# Nanobody variants against a VOC domain-containing protein

The target is a VOC domain-containing protein, and the binder is a 118-residue nanobody.

Target sequence: MTQYPRTFSHIGLSVPNVDAAVEFYSKVMGFYVIMPPTDVTEDDSDIGVMCTDVFGPEWRKLRIAHMATGDRVGIELFEFDGNYPPENNMDFRRNGTFHFCIQDPDVEGLVQKIVAAGGKQRMPIRYYYPGEKPYRMVYVEDPFGIVFELYSHSYELTYSSGAYNS

Starting nanobody: QVQLQESGGGLVQPGGSLRLSCIASGRTDSIIAMGWFRQVPGKERTFVSGITWSDDGTYYVNSVKGRFTISRDRAKNTVYLQMNSLKPEDTAVYYCAAVVEGEVDFYWGQGTQVTVSS

Modelled complex:
Amino acid sequence: MTQYPRTFSHIGLSVPNVDAAVEFYSKVMGFYVIMPPTDVTEDDSDIGVMCTDVFGPEWRKLRIAHMATGDRVGIELFEFDGNYPPENNMDFRRNGTFHFCIQDPDVEGLVQKIVAAGGKQRMPIRYYYPGEKPYRMVYVEDPFGIVFELYSHSYELTYSSGAYNS
Amino acid sequence: QVQLQESGGGLVQPGGSLRLSCIASGRTDSIIAMGWFRQVPGKERTFVSGITWSDDGTYYVNSVKGRFTISRDRAKNTVYLQMNSLKPEDTAVYYCAAVVEGEVDFYWGQGTQVTVSS
Repeated sequence: MTQYPRTFSHIGLSVPNVDAAVEFYSKVMGFYVIMPPTDVTEDDSDIGVMCTDVFGPEWRKLRIAHMATGDRVGIELFEFDGNYPPENNMDFRRNGTFHFCIQDPDVEGLVQKIVAAGGKQRMPIRYYYPGEKPYRMVYVEDPFGIVFELYSHSYELTYSSGAYNS
Repeated sequence: QVQLQESGGGLVQPGGSLRLSCIASGRTDSIIAMGWFRQVPGKERTFVSGITWSDDGTYYVNSVKGRFTISRDRAKNTVYLQMNSLKPEDTAVYYCAAVVEGEVDFYWGQGTQVTVSS
């Protein structure tokens, strides 16, 4: 059997307010809405049963929105019942996903918009080949404390030139 | 070295209006965004509104949309927050914030009290 490389489909983000998150990711990040915020309840419907298989019992209700990036990768925004702590999700010593990255050639301009919208810049913008290449990166937070990176250039280009050899 | 000075706070009845001002001084050439946060005693500061310096993009927390308007006077390095249809929930100390290119930490003003009560 011939094996084929799989493609990256989507990520899910847990957010305290899905309406505010849709606005941030559309207005600031330029993602577009596939499906606007929609209520889902723990019931015997097909979607209710599927969600119970995923989350276990007593999730009670959620709101979900579906968005897409410029490269058609999906962004699922989930709002669950309950209180969300204001802590950021940079727990890099816990097993699991701790960031994602979005590419924009104008990293500096996007940082301005993120911060003006209530996000945070977590570090100075850094170069991967100082004085040699324009490849830049930075870690930021969305307004809800979700950590992600910005890259000025593609992942492959950034790392194919010996980034750790300096 | 950016200094921020807020003004315009006060006591107002529900449904009333206030206009906050924030003047930036010092090394203002590197400011890339300014905005407003608010804080209720015992809680963290939370974002209210922001404006980008390069393209005048404006941003608001959902609870103030349609009621608050952020604007600026670039020549005076001043940002304003016009607060209309005020509610008791808007009661807080309002802080001006400035973001400087290349710096991670915000610059903050001293805060101005806004109280909305009947």

The site comprises helical target residues around E23–V28 and Q112–A117, plus neighboring loop residues extending to P124. Numbering is sequential along each chain and follows no antibody scheme. All structures and binding changes are computed, not measured. Each variant is compared with the parent sequence, the best design up to that point.

## 1. Y59L

Binder Y59, in CDR2, rests against target K27, V28, A116 and A117. Per the model, Y59L probably lowers affinity sharply. No reliable pose emerges, suggesting that leucine cannot replace the broad ring spanning these helices.

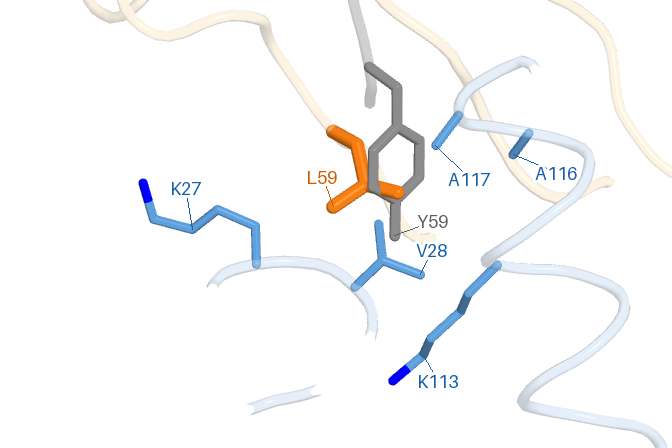
Y59L near target K27, V28, A116 and A117, with the old side chain gray, the new one orange and target residues blue. Each close-up shows one of several predicted models, with close polar atoms joined by dashes; the discussion ignores those that don't recur across predictions.

## 2. V99L

Binder V99, in CDR3, contacts target V115. The computed verdict on V99L is stabilizing for binding, and it becomes the parent sequence. Leucine retains V115, while binder V104 gains target Q121 and binder A33 eases off target A116. The longer side chain may fill this nonpolar contact better.

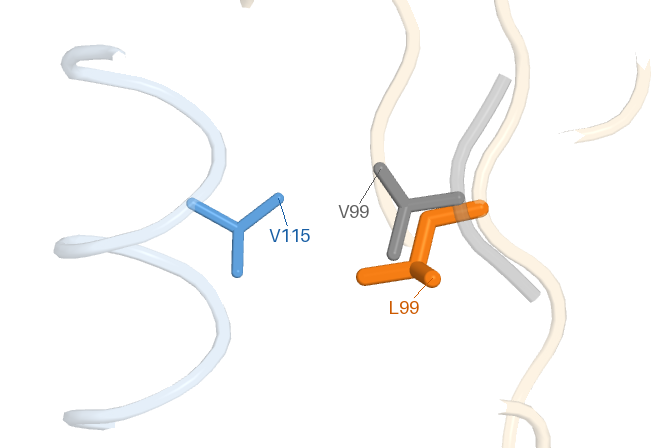
V99L beside target V115.

## 3. E103I

Binder E103, in CDR3, grazes target Q121. E103I is flagged as probably much looser than the parent sequence. Isoleucine finds no stable partner, and contacts from binder T52 to target K113 and binder V104 to target P124 disappear. Removing the charge may shift the loop.

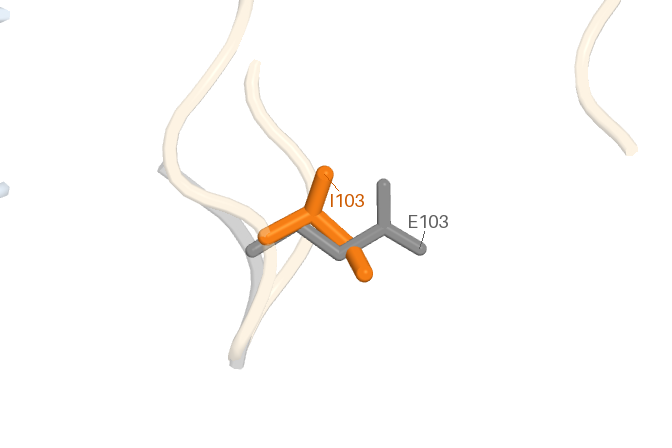
E103I, with the old binder overlaid on the new pose and no target residue close enough to draw.

## 4. Y59F

Binder Y59 bridges target K27, V28, A116 and A117. Y59F likely disfavors complex formation. The ring keeps these partners except A116. Because phenylalanine lacks only the hydroxyl, that group appears to contribute, although no specific hydrogen bond is identified.

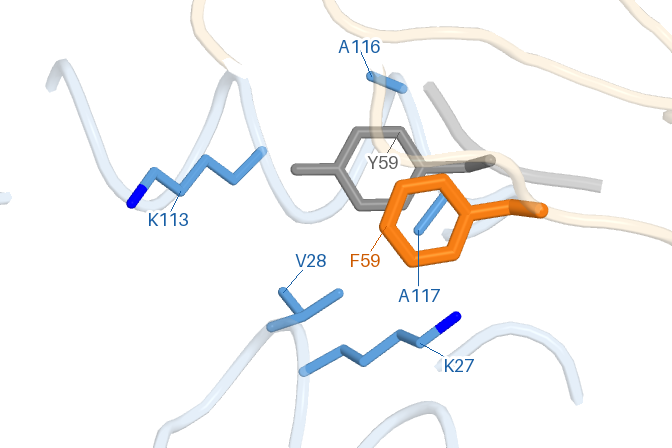
Y59F near target K27, V28, A116 and A117.

## 5. G50L

Binder G50, in CDR2, lightly touches target A116. For G50L, predicted affinity falls steeply. The complex has no dependable pose, plausibly because a side chain here obstructs the helix's close approach.

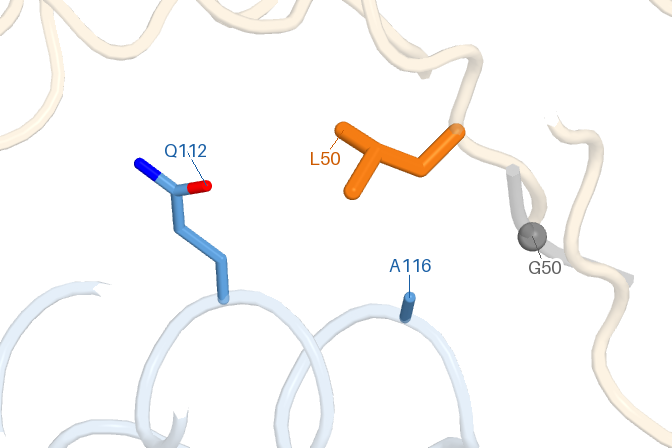
G50L near target Q112 and A116.

## 6. A33K/D55T

Binder A33 (CDR1) and D55 (CDR2) brush target A116 and K113, respectively. Per the model, A33K/D55T probably reduces affinity greatly. Its placement is uncertain. Lysine may crowd the helix, and threonine removes a negative charge near K113, but these effects cannot be separated.

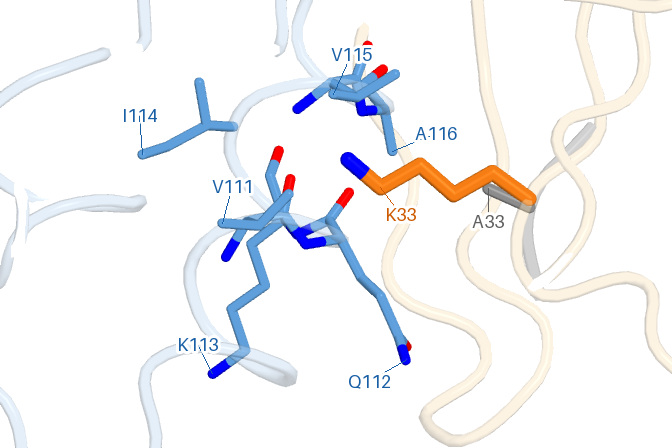
A33K, overlaid on the earlier design's pose, near target Q112, V115 and A116.

## 7. I32T

Binder I32, in CDR1, lies against target Q112. I32T is predicted to stabilize binding and joins V99L in the parent sequence. Threonine preserves the contact, and its smaller, polar side chain may better suit the glutamine amide.

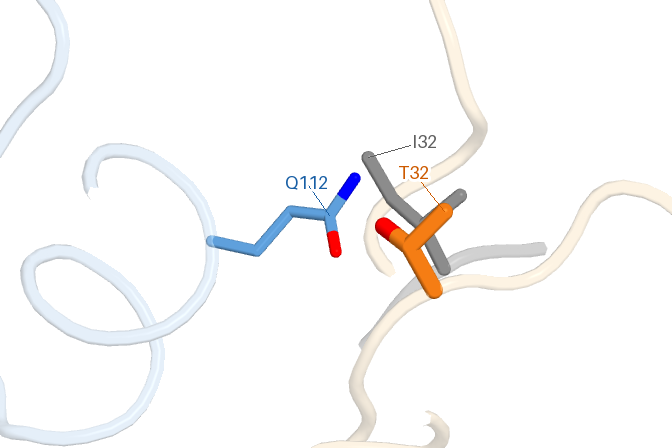
I32T beside target Q112.

## 8. Y59W

Binder Y59 covers target K27, V28, A116 and A117. Y59W is flagged as probably far looser than the parent sequence. Tryptophan additionally reaches target E23 and F24, and binder T32 gains a hydrogen bond to target Q112. However, target K113 loses its contact with binder T52 and salt bridge with binder D55, and binder T58 loses its backbone hydrogen bond to target K27. The larger ring seems to displace CDR2.

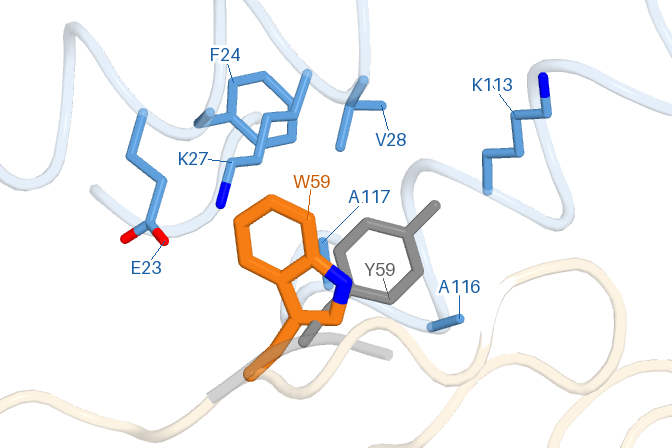
Y59W near target E23, F24, K27, V28, A116 and A117.

## 9. V104A

Binder V104, in CDR3, meets target Q121 and P124. V104A likely disfavors complex formation strongly. Alanine touches Q121 and M123 but loses P124, suggesting that a methyl group covers too little of this loop.

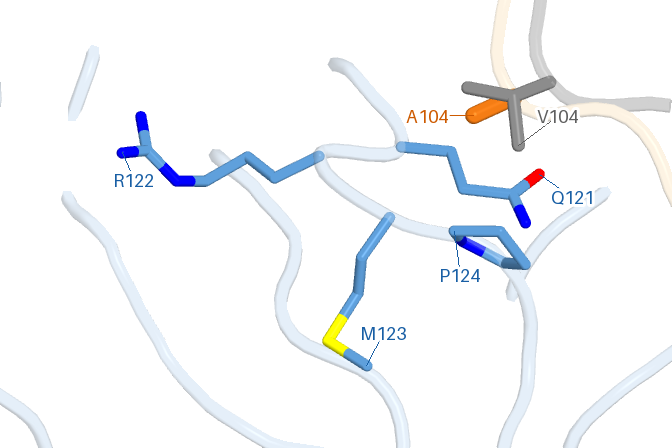
V104A beside target Q121, R122, M123 and P124.

## 10. A33T/W53L

Binder A33 skims target A116, while binder W53, in CDR2, has no persistent target contact. For A33T/W53L, predicted affinity rises, and both replacements enter the parent sequence. T33 sits more firmly against A116 and L53 remains without a steady partner, while the salt bridge from binder D55 to target K113 is lost. Threonine may fill a small gap, but neither replacement is tested alone.

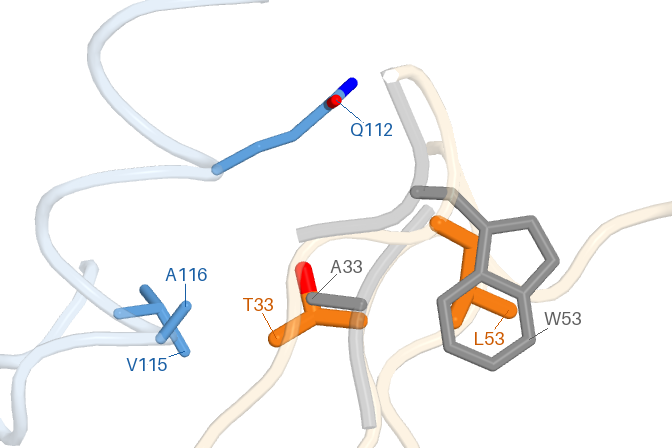
A33T/W53L, shown with target Q112, V115 and A116.

## 11. F106R

Binder F106, in CDR3, leans on target V115. Per the model, F106R probably does not alter affinity, and the parent sequence stands. Arginine hydrogen-bonds to the backbone of target V115 and G119, and binder T33 gains target Q112. These contacts may offset the lost aromatic packing.

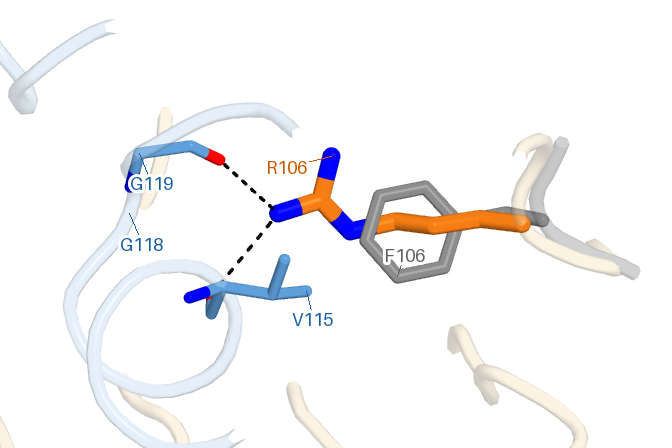
F106R near target V115, G118 and G119.

## 12. G50L/L99R

Binder G50 lies just within reach of target A116, and binder L99 contacts target V115. The computed verdict on G50L/L99R is strongly destabilizing for binding. No credible pose results. G50L behaves similarly alone, so the effect of arginine remains unresolved.

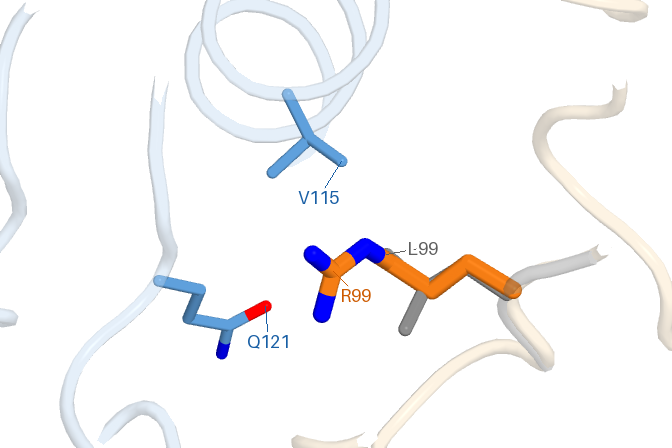
L99R, overlaid on the earlier design's pose, near target V115 and Q121.

## 13. G50Y

Binder G50 makes only marginal contact with target A116. G50Y is flagged as probably much looser than the parent sequence. As with leucine, the model cannot place the binder reliably, consistent with too little room for a bulky side chain.

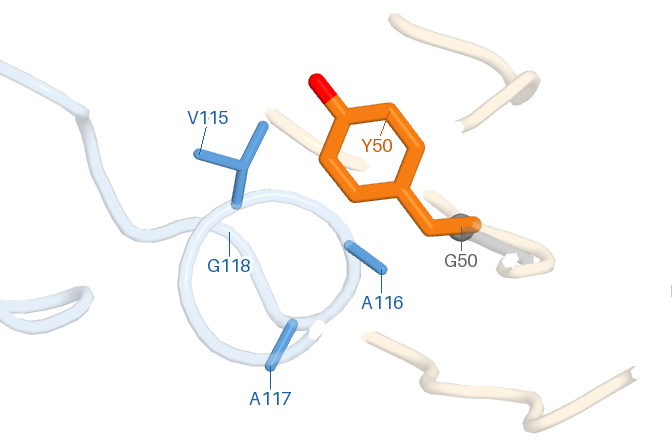
G50Y, overlaid on the earlier design's pose, near target V115, A116, A117 and G118.

## 14. S54A

Binder S54, in CDR2, hydrogen-bonds to target Q112 in the starting design but only grazes it in the parent sequence. S54A likely leaves complex formation unaffected and is not retained. Alanine keeps the faint contact, so the hydroxyl appears dispensable here.

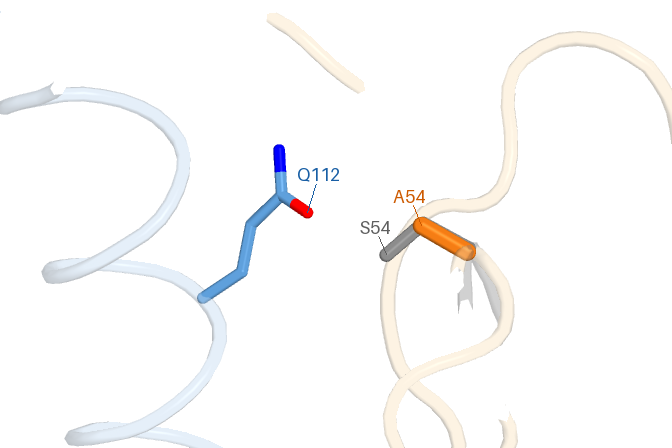
S54A beside target Q112.

## 15. D55N/Y59F

Binder D55 brushes target K113, and binder Y59 spans target K27, V28, A116 and A117. For D55N/Y59F, predicted affinity falls substantially. N55 has no lasting contact, whereas F59 keeps all of tyrosine's partners, including A116. Y59F is already unfavorable alone; losing the charge near K113 may add to the cost, but D55N is not isolated.

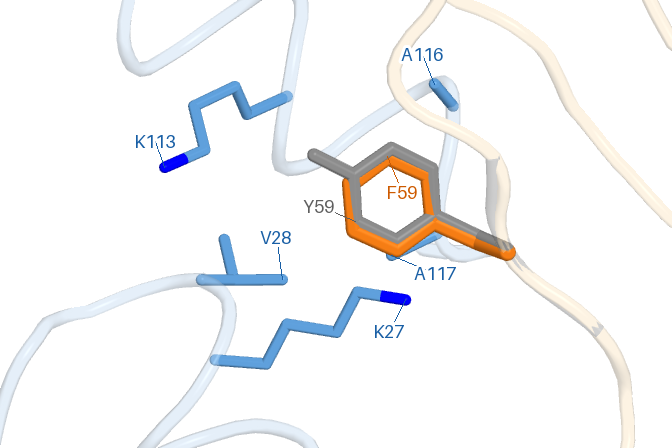
Y59F near target K27, V28, K113, A116 and A117.

## 16. S54R

Binder S54 has a faint contact with target Q112. Per the model, S54R probably leaves affinity level, and the parent sequence is kept. Arginine forms a salt bridge with target D106, perhaps too exposed to solvent to give a net gain.

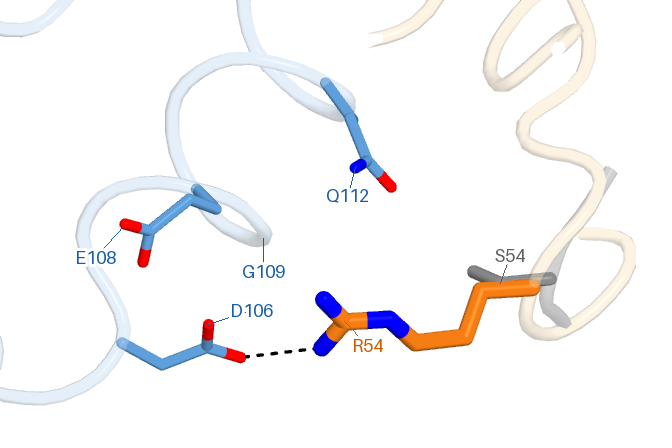
S54R near target D106, E108, G109 and Q112.

## Final design and interface preferences

The best design carries I32T/A33T/W53L/V99L. It is predicted to bind far better than the starting nanobody, with a confidently modelled interface.

Final nanobody: QVQLQESGGGLVQPGGSLRLSCIASGRTDSITTMGWFRQVPGKERTFVSGITLSDDGTYYVNSVKGRFTISRDRAKNTVYLQMNSLKPEDTAVYYCAALVEGEVDFYWGQGTQVTVSS

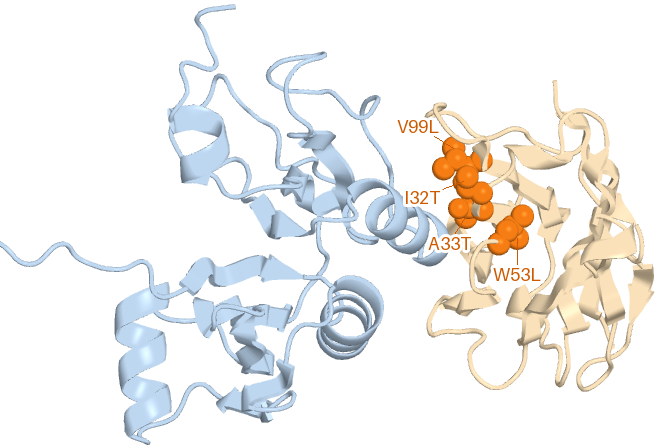
The final complex, with the target pale blue, the binder pale orange and side chains that differ from the start as orange spheres.

The predictions favor a close fit around target Q112–A117. At binder position 59, which also reaches target K27 and V28, tyrosine is preferred over leucine, phenylalanine and tryptophan. CDR3 favors nonpolar side chains of moderate size: L99 against target V115, and V104 against target Q121, M123 and P124. Threonine suits binder position 32 beside target Q112 and, with W53L present, position 33 beside target A116.

Other binder contacts are present but untested: F47 with target A116–G118, T52 with Q112 and K113, the T58 backbone hydrogen bond to K27, and the K65 salt bridge with E23. Binder position 54 tolerates alanine or arginine, and position 106 tolerates arginine, without predicted gain.

The predictions argue against bulk at binder G50, shortening V104 and exchanging E103 for isoleucine. They also support keeping binder D55, though it changes only in paired replacements. Additional contacts alone do not ensure better predicted binding, particularly when they come at the expense of neighboring ones.